# Fitting an antibody to the helix and sheet of a DUF4258 protein

This site asks a binder to handle two kinds of chemistry at once. A helix presents histidines and closely spaced opposite charges, while the neighboring sheet offers hydrophobic side chains bordered by polar ones. The target is a bacterial DUF4258 domain-containing protein, and the binder is an antibody Fv. All structures and binding effects described here come from a prediction model, with none measured in a laboratory.

Target sequence: MAEVLPLNPSPEDMARHVNRLAEDSKNVVITHHARDRMGERRITSRHLMTCLRKGRVIEGPYKAVNGDWRCTMVRAVSGMDITAAIAVNFEDDLIVVTVF

Starting design: VH: QVQLPESGPRLVKPSETLSLTCSVSGESISDPFAYWTWIRQHPGKGLEWIGNIDFVGDTDYSPSLKTRLTISIDTSKNQFYLRLNSATAADTAVYYCARYLYGYLGRKGGIDAIDVWGQGTTVTVSS VL: DIVMTQSPLSLPVTPGEPASISCRSSQSLLDENGDNFLDWYLQKPGQSPQLLIYLASNRFSGVPDRFSGSGSGTYFTLKISRVEAEDVGVYYCMQSLKKPYTFGQGTKVEIK

Backbone model:
Amino acid sequence: MAEVLPLNPSPEDMARHVNRLAEDSKNVVITHHARDRMGERRITSRHLMTCLRKGRVIEGPYKAVNGDWRCTMVRAVSGMDITAAIAVNFEDDLIVVTVF
Amino acid sequence: QVQLPESGPRLVKPSETLSLTCSVSGESISDPFAYWTWIRQHPGKGLEWIGNIDFVGDTDYSPSLKTRLTISIDTSKNQFYLRLNSATAADTAVYYCARYLYGYLGRKGGIDAIDVWGQGTTVTVSS
Amino acid sequence: DIVMTQSPLSLPVTPGEPASISCRSSQSLLDENGDNFLDWYLQKPGQSPQLLIYLASNRFSGVPDRFSGSGSGTYFTLKISRVEAEDVGVYYCMQSLKKPYTFGQGTKVEIK
Repeated sequence: MAEVLPLNPSPEDMARHVNRLAEDSKNVVITHHARDRMGERRITSRHLMTCLRKGRVIEGPYKAVNGDWRCTMVRAVSGMDITAAIAVNFEDDLIVVTVF
Repeated sequence: QVQLPESGPRLVKPSETLSLTCSVSGESISDPFAYWTWIRQHPGKGLEWIGNIDFVGDTDYSPSLKTRLTISIDTSKNQFYLRLNSATAADTAVYYCARYLYGYLGRKGGIDAIDVWGQGTTVTVSS
Repeated sequence: DIVMTQSPLSLPVTPGEPASISCRSSQSLLDENGDNFLDWYLQKPGQSPQLLIYLASNRFSGVPDRFSGSGSGTYFTLKISRVEAEDVGVYYCMQSLKKPYTFGQGTKVEIK
């Protein structure tokens, strides 16, 4: 079943799209900056993937000038909120830009 | 279109605090893709990264300045600030605010560089 | 800290001729994704620096195609295929792989 992002997605539409894409870890690209922030905040790859797979959108979605969709995801994992700023490009790569 | 004017006193006495303001215009400072950055250039010398702050207030400081340095942000005013305590003549420089944009790599030509610089303001530390 | 070393420090040029500037880093600038965190900036006389090349080889928007960057790991090159009068100024490389971010000493390019 193909679940494409609507032209004017709601936060819930974006969350479902991100959650679905994150089930295949090959779709997830973690930027160098995001890896640095994960280390500084003791956020594991497992924490991040749980946020992407089961989290909700708290900011966005909005379309950036370069055509990518951007949003901020959150999920409570192991007693802390994991927050991730992400972009989704036209090839459906999930790009983790930073974590908080 | 994005502009980053620096402002603050041009003359600072030794042992006093050097304080500068960067006013961000043309976009919101609340950008999860940006570090808001201070860089300085000593007379006749090269560039030195001072530190940065993201929109949630997390900072990174140059180790050489860390004990005297505070960078802060006020998202409601679209501004970020530099304070350098206990100024000495060695702090005389042109101070730039700058935007470092995080991109995402390999797919869409993300940037990982300073894409906007302020015009710079000269601060002299002298009695 | 990662030390960035530029060569040459002074580069007199004749308009229309090629020019080349090198930058060496004390550590590899490759990240885990295979990208080199090396940028090139130009500071024209009386101006703030401006971005030319990011991630070793990508021209920033609006930068003329006579500028190109290459290299990987610890050695990088900025080339100008045909120098123009407006290309004078001080060129800096910068690494942003590890904090503190560090610049090369600068290469002053001027018309001879």

Binder residues carry H: or L: for the heavy or light chain, and target residues have no prefix. Numbering runs sequentially along each chain. Each trial is compared with the working design, the best so far.

## The helical face and its surroundings

Trial 1 makes H:D60R + L:D31G. H:Asp60 forms a salt bridge with Arg37 but lies near the like-charged Glu40, and L:Asp31 rests against His32. The pair is computed to be unfavorable. The arginine bridges to Glu40 but now faces Arg37, and the glycine leaves His32. Trading one repulsion for another while giving up a histidine contact may explain the cost.

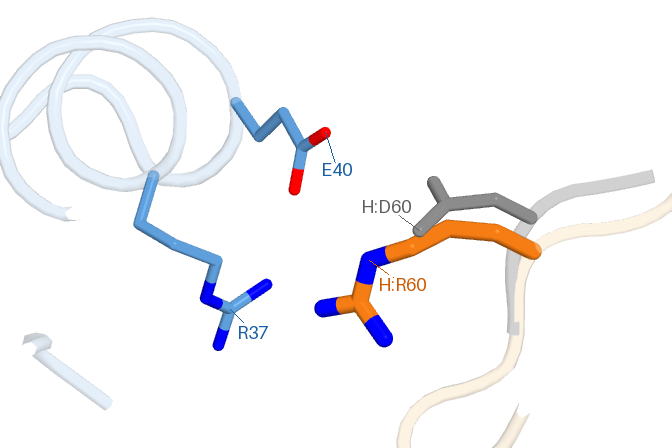
H:D60R beside Arg37 and Glu40, with the old side chain gray, the new one orange and target residues blue. Each close-up shows one of several predicted models, with close polar atoms joined by dashes; the description keeps to bonds found in a majority of the models.

Trial 2, H:D60S + H:R107P, replaces the same aspartate and an arginine that pairs with Asp93. The result is computed to be neutral, and the working design stays. Neither new residue holds a target contact, but H:Asp58 picks up Arg37, which may compensate.

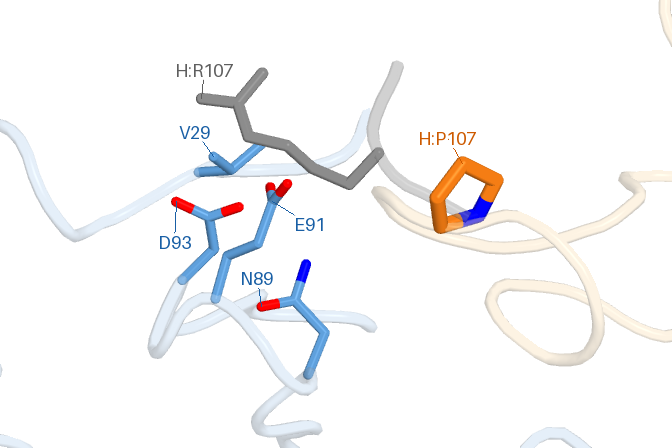
H:R107P with Val29, Asn89, Glu91 and Asp93.

In trial 3, L:F37Y + L:L97A changes residues that both lie against His32, with L:Leu97 also hydrogen-bonding to it through the backbone. This is computed to be unfavorable. The tyrosine keeps its contact, but the alanine does not. The binder shifts, and H:Tyr104 loses its packing against Asp68 and Ala87. The leucine may help position the Fv, though the edits are not separated.

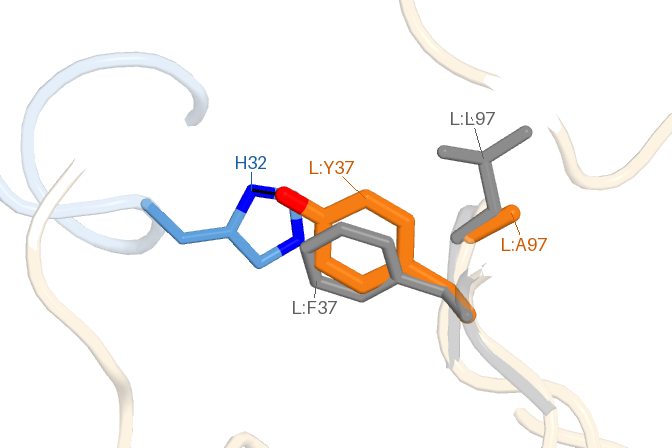
L:L97A + L:F37Y around His32, with the old binder overlaid on the new pose.

## CDR-H2, from the sheet to the helix

Trial 4 brings H:F55Y + H:G110S. H:Phe55 touches Phe100, while H:Gly110 has no lasting contact. The combination is computed to be favorable, and both edits enter the working design. The tyrosine keeps Phe100 and hydrogen-bonds to Glu59, and the serine grazes Asn66 and Arg70. H:Asp54 now meets Phe100, and H:Arg107 reaches Asn89 and Glu91. Adding hydroxyls near polar residues plausibly helps, but neither edit can be credited alone.

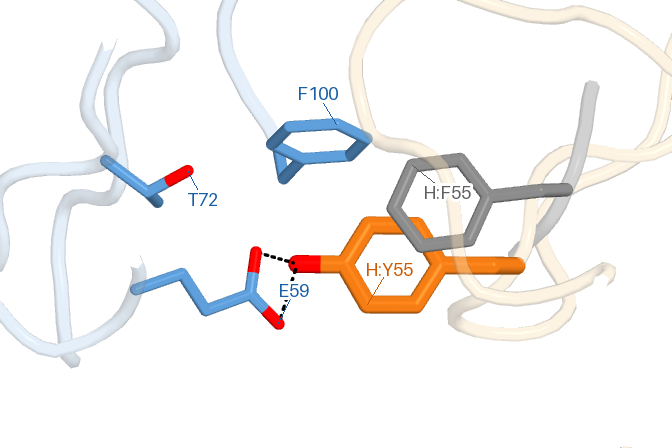
H:F55Y with Glu59, Thr72 and Phe100.

Trial 5 is H:D54I, at the aspartate now lying against Phe100. It is computed to be strongly unfavorable. Isoleucine still touches Phe100, but H:Pro32 loses that ring and H:Phe33 loses Ala85. With Arg37 and Arg41 nearby, the position probably suits a small acid better than a branched hydrocarbon.

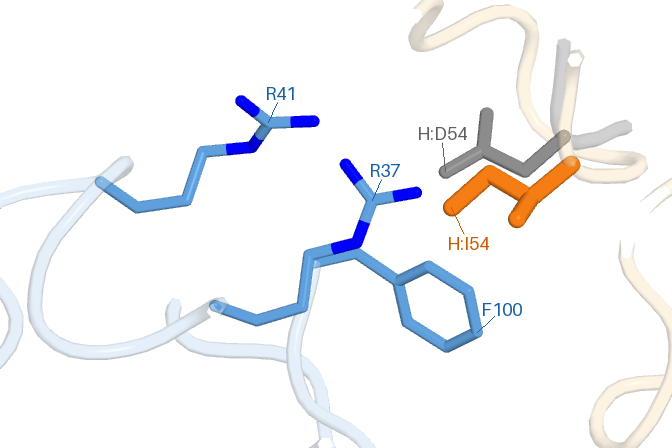
H:D54I among Arg37, Arg41 and Phe100.

Trial 6, H:D60Y, returns to the aspartate between Arg37 and Glu40. The computed effect is neutral, so it is not kept. Tyrosine touches and hydrogen-bonds to Glu40, and H:Asp58 again takes over Arg37. The neighboring acid seems able to cover for the lost one.

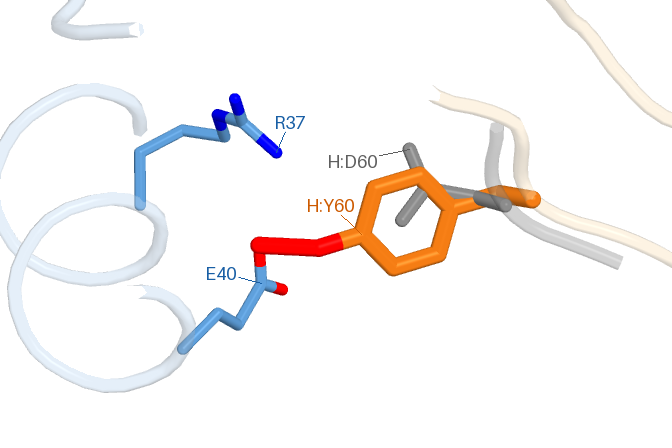
H:D60Y beside Arg37 and Glu40.

## Around His32 and Arg37

Trial 7 combines H:Y35S + L:F37Y. H:Tyr35 lies along Arg37 and hydrogen-bonds to it, while L:Phe37 touches His32 and His33. The pair is computed to be favorable and is carried forward. The serine makes no lasting contact, the new tyrosine keeps only His32, and H:Tyr55 lets go of Glu59. These losses do not explain the gain.

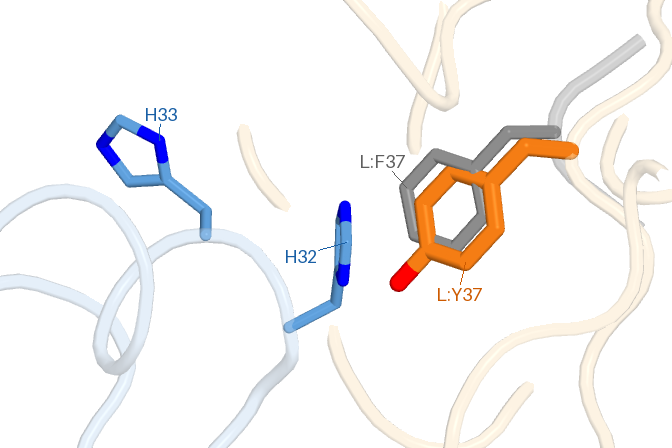
L:F37Y next to His32 and His33.

Trial 8, L:Y37V, shrinks that tyrosine against His32. The change is computed to be neutral and is set aside. Valine still reaches His32 and H:Tyr102 gains Val97, although L:Glu32 and L:Leu97 lose their hydrogen bonds to the histidine. A ring appears optional here.

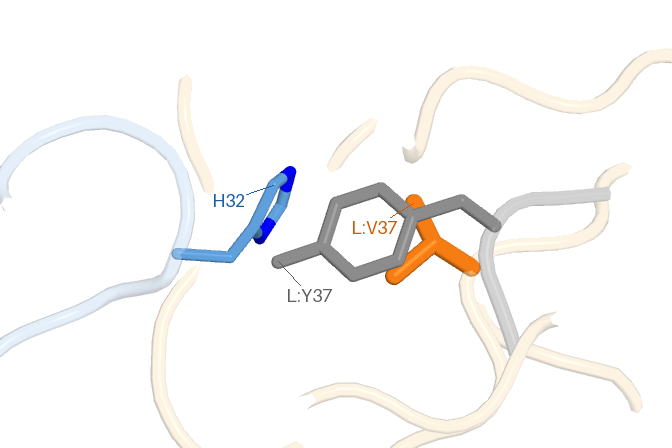
L:Y37V next to His32.

Trial 9, H:D60E, lengthens the acid paired with Arg37. It too is computed to be neutral and is not kept. Glutamate remains near Glu40 and loses the salt bridge, while H:Asp54 and H:Asp58 both engage Arg37. Which acid serves this arginine seems to matter little.

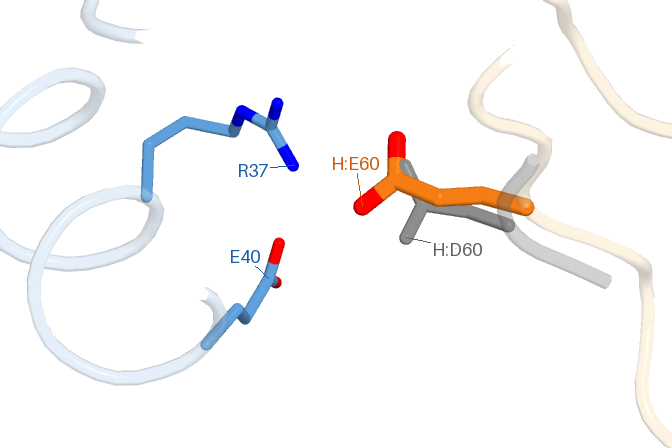
H:D60E beside Arg37 and Glu40.

## CDR-H3 and its neighbors

Trial 10 makes H:Y102D + L:E32S. H:Tyr102 sits against His33, and L:Glu32 hydrogen-bonds to His32 and forms a salt bridge with Arg35. The outcome is computed to be strongly unfavorable. No reliable binding geometry emerges, so new contacts cannot be read. Losing both aromatic packing and a charge pair may leave the helix poorly held.

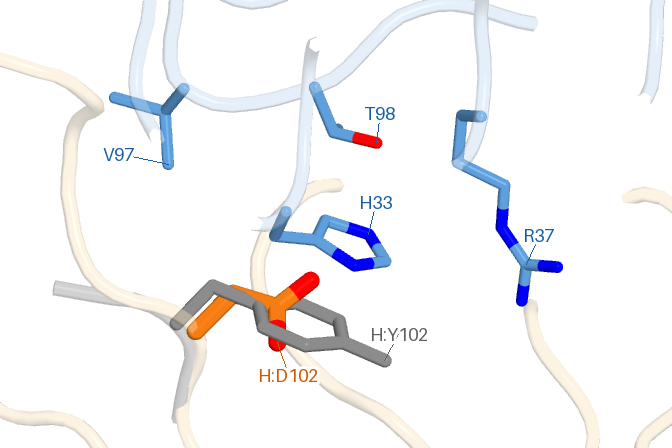
H:Y102D overlaid on the earlier pose, with His33, Arg37, Val97 and Thr98.

Trial 11, H:Y102Q + H:R107N, replaces the same tyrosine and the arginine that contacts Asn89 and Glu91. Together they are computed to be unfavorable. Glutamine touches and hydrogen-bonds to His33, and asparagine meets Phe90, but the Glu91 salt bridge goes and H:Tyr104 loses packing against Asp68 and Val97. The ring at H:102 may help support the loop, though either edit could be responsible.

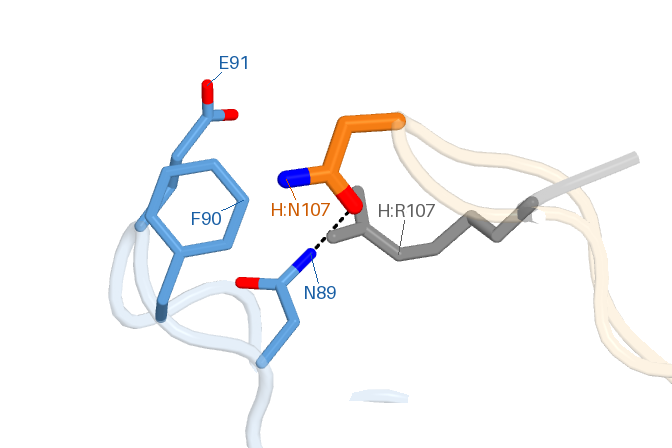
H:R107N with Asn89, Phe90 and Glu91, the old binder overlaid on the new pose.

Trial 12 is H:L105P, at a leucine touching Val29 and Ile95. The edit is computed to be favorable and joins the working design. Proline holds no target contact, while H:Arg107 gains one with Phe90. Because proline restricts the backbone, a better-set loop may outweigh the lost hydrophobic packing.

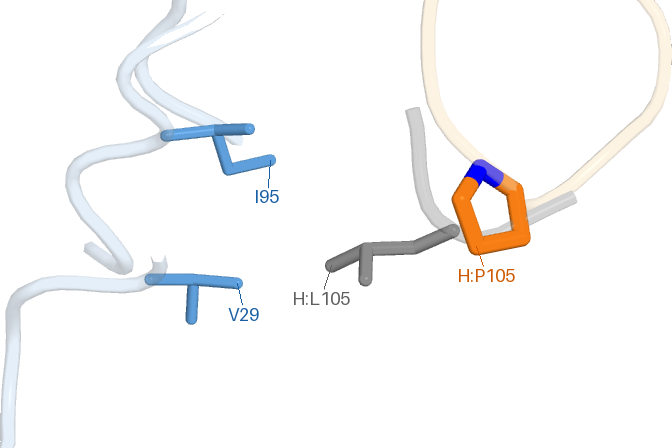
H:L105P near Val29 and Ile95.

Trial 13, H:G109Y, enlarges a glycine that only brushes Asn66. This is computed to be unfavorable. The tyrosine finds no lasting partner, and the loop may need glycine's backbone freedom.

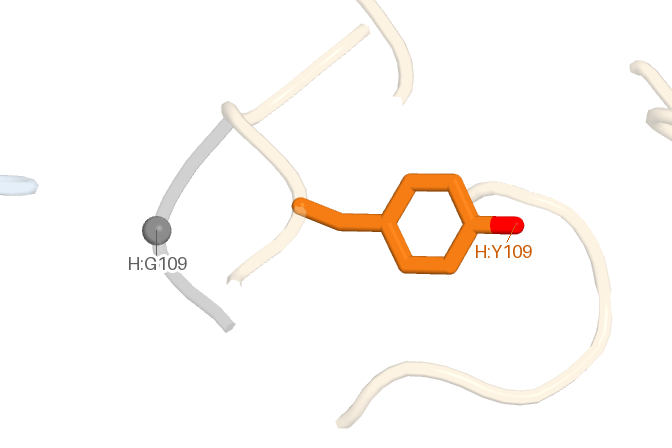
H:G109Y, with the old binder overlaid on the new pose and no target residue near enough to draw.

## The face of the sheet

Trial 14 makes H:F33R + L:L97H. H:Phe33 nestles among Arg70, Ala85, Ile86 and Val97, and L:Leu97 holds His32. The pair is computed to be strongly unfavorable, and the model cannot place the binder reliably. Polar replacements probably weaken the hold on sheet and helix at once.

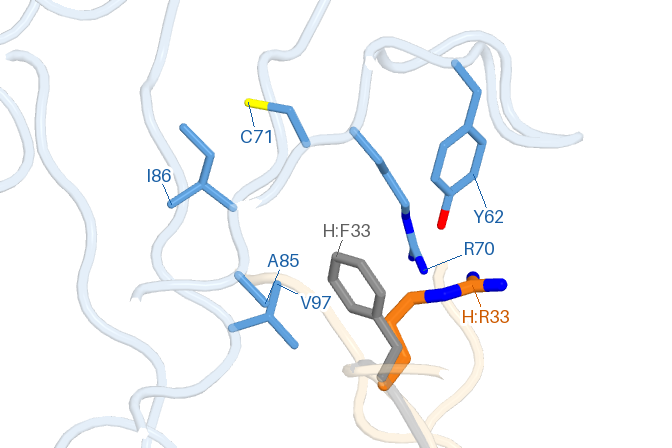
H:F33R overlaid on the earlier pose, with Tyr62, Arg70, Ala85, Ile86 and Val97.

Trial 15, H:F33R + H:Y55N, changes that phenylalanine along with the tyrosine against Phe100. Again the result is computed to be strongly unfavorable. Arginine loses the hydrophobic contacts and lies against the like-charged Arg70, while asparagine only skims Phe100. Both trials suggest that a positive charge suits this patch poorly, although neither isolates it.

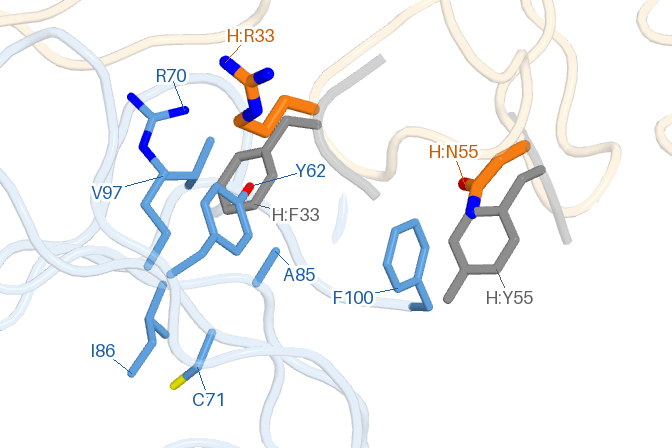
H:F33R + H:Y55N with Arg70, Ala85, Ile86, Val97 and Phe100.

Trial 16 pairs H:D60K + H:Y104L. H:Asp60 bridges to Arg37, while H:Tyr104 covers Ala87, Ile95 and Val97 and hydrogen-bonds to Asn66 and Asp68. The combination is computed to be unfavorable. Lysine pairs with Glu40, and leucine keeps the hydrophobic contacts without the hydrogen bonds. The missing hydroxyl, the reversed charge or both may be responsible.

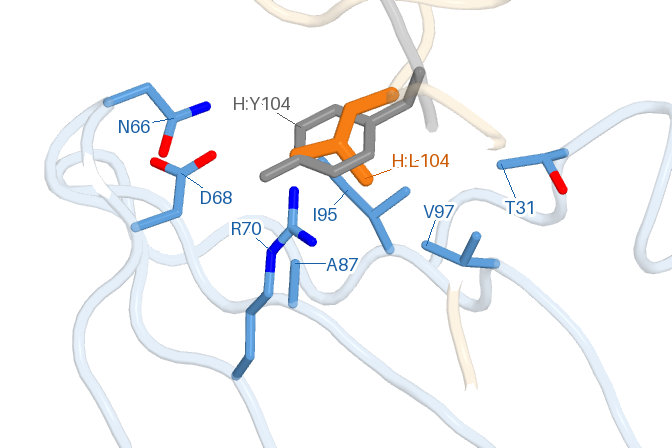
H:Y104L with Asn66, Asp68, Ala87, Ile95 and Val97.

Trial 17, H:Y104Q + H:S110G, alters the same tyrosine and the serine at the fringe of Asn66 and Arg70. It is computed to be strongly unfavorable. Glutamine keeps Asp68 and Ile95 but loses Asn66, Ala87 and Val97, and glycine only brushes Asn66. Tyrosine likely fits by offering both a broad ring and a polar tip, though reverting the serine may add to the cost.

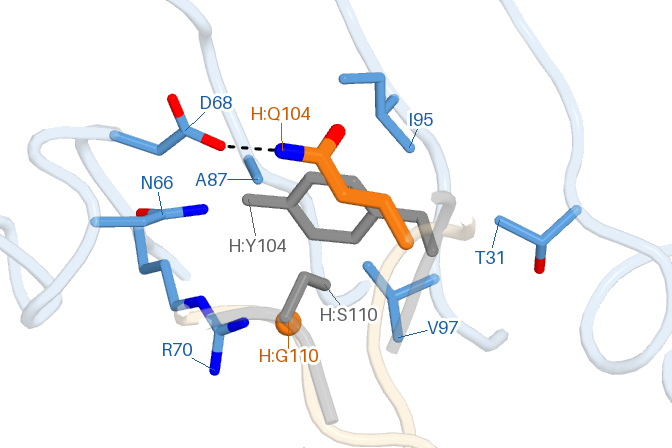
H:Y104Q + H:S110G with Asn66, Asp68, Arg70, Ala87, Ile95 and Val97.

## What the target wants

The best design is that of trial 12, carrying H:Y35S + H:F55Y + H:L105P + H:G110S + L:F37Y. It is computed to be much more favorable than the start, with a confidently predicted interface.

Final design: VH: QVQLPESGPRLVKPSETLSLTCSVSGESISDPFASWTWIRQHPGKGLEWIGNIDYVGDTDYSPSLKTRLTISIDTSKNQFYLRLNSATAADTAVYYCARYLYGYPGRKGSIDAIDVWGQGTTVTVSS VL: DIVMTQSPLSLPVTPGEPASISCRSSQSLLDENGDNYLDWYLQKPGQSPQLLIYLASNRFSGVPDRFSGSGSGTYFTLKISRVEAEDVGVYYCMQSLKKPYTFGQGTKVEIK

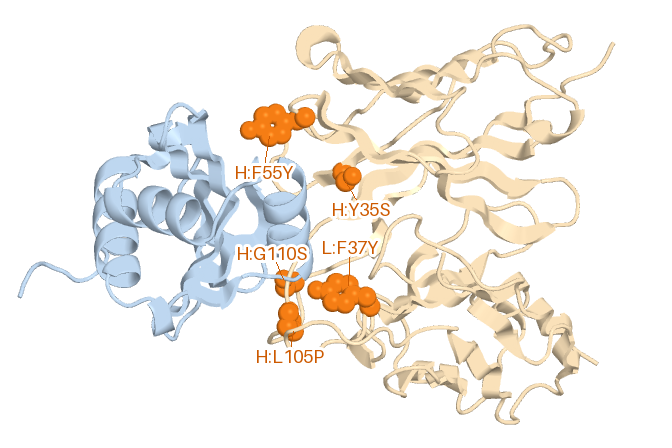
The final complex, with the target pale blue, the binder pale orange and side chains changed from the start as orange spheres.

On the sheet, the predictions favor aromatic side chains: H:Phe33 over Ala85, Ile86 and Val97, H:Tyr55 against Phe100, and H:Tyr104 spanning hydrophobic residues and the polar Asn66 and Asp68. On the helix, they favor keeping H:Tyr102 at His33, L:Leu97 at His32 and L:Glu32 at Arg35. Most of this evidence comes from paired edits.

Single edits support aspartate at H:54, near Arg37 and Arg41, and proline at H:105 and glycine at H:109, probably for loop shape. H:60 and L:37 tolerate several side chains, although both variants with a positive charge at H:60 fare worse. The predictions argue against a branched hydrocarbon at H:54, bulk at H:109, a positive charge facing Arg70, and trading the main aromatic contacts for polar side chains.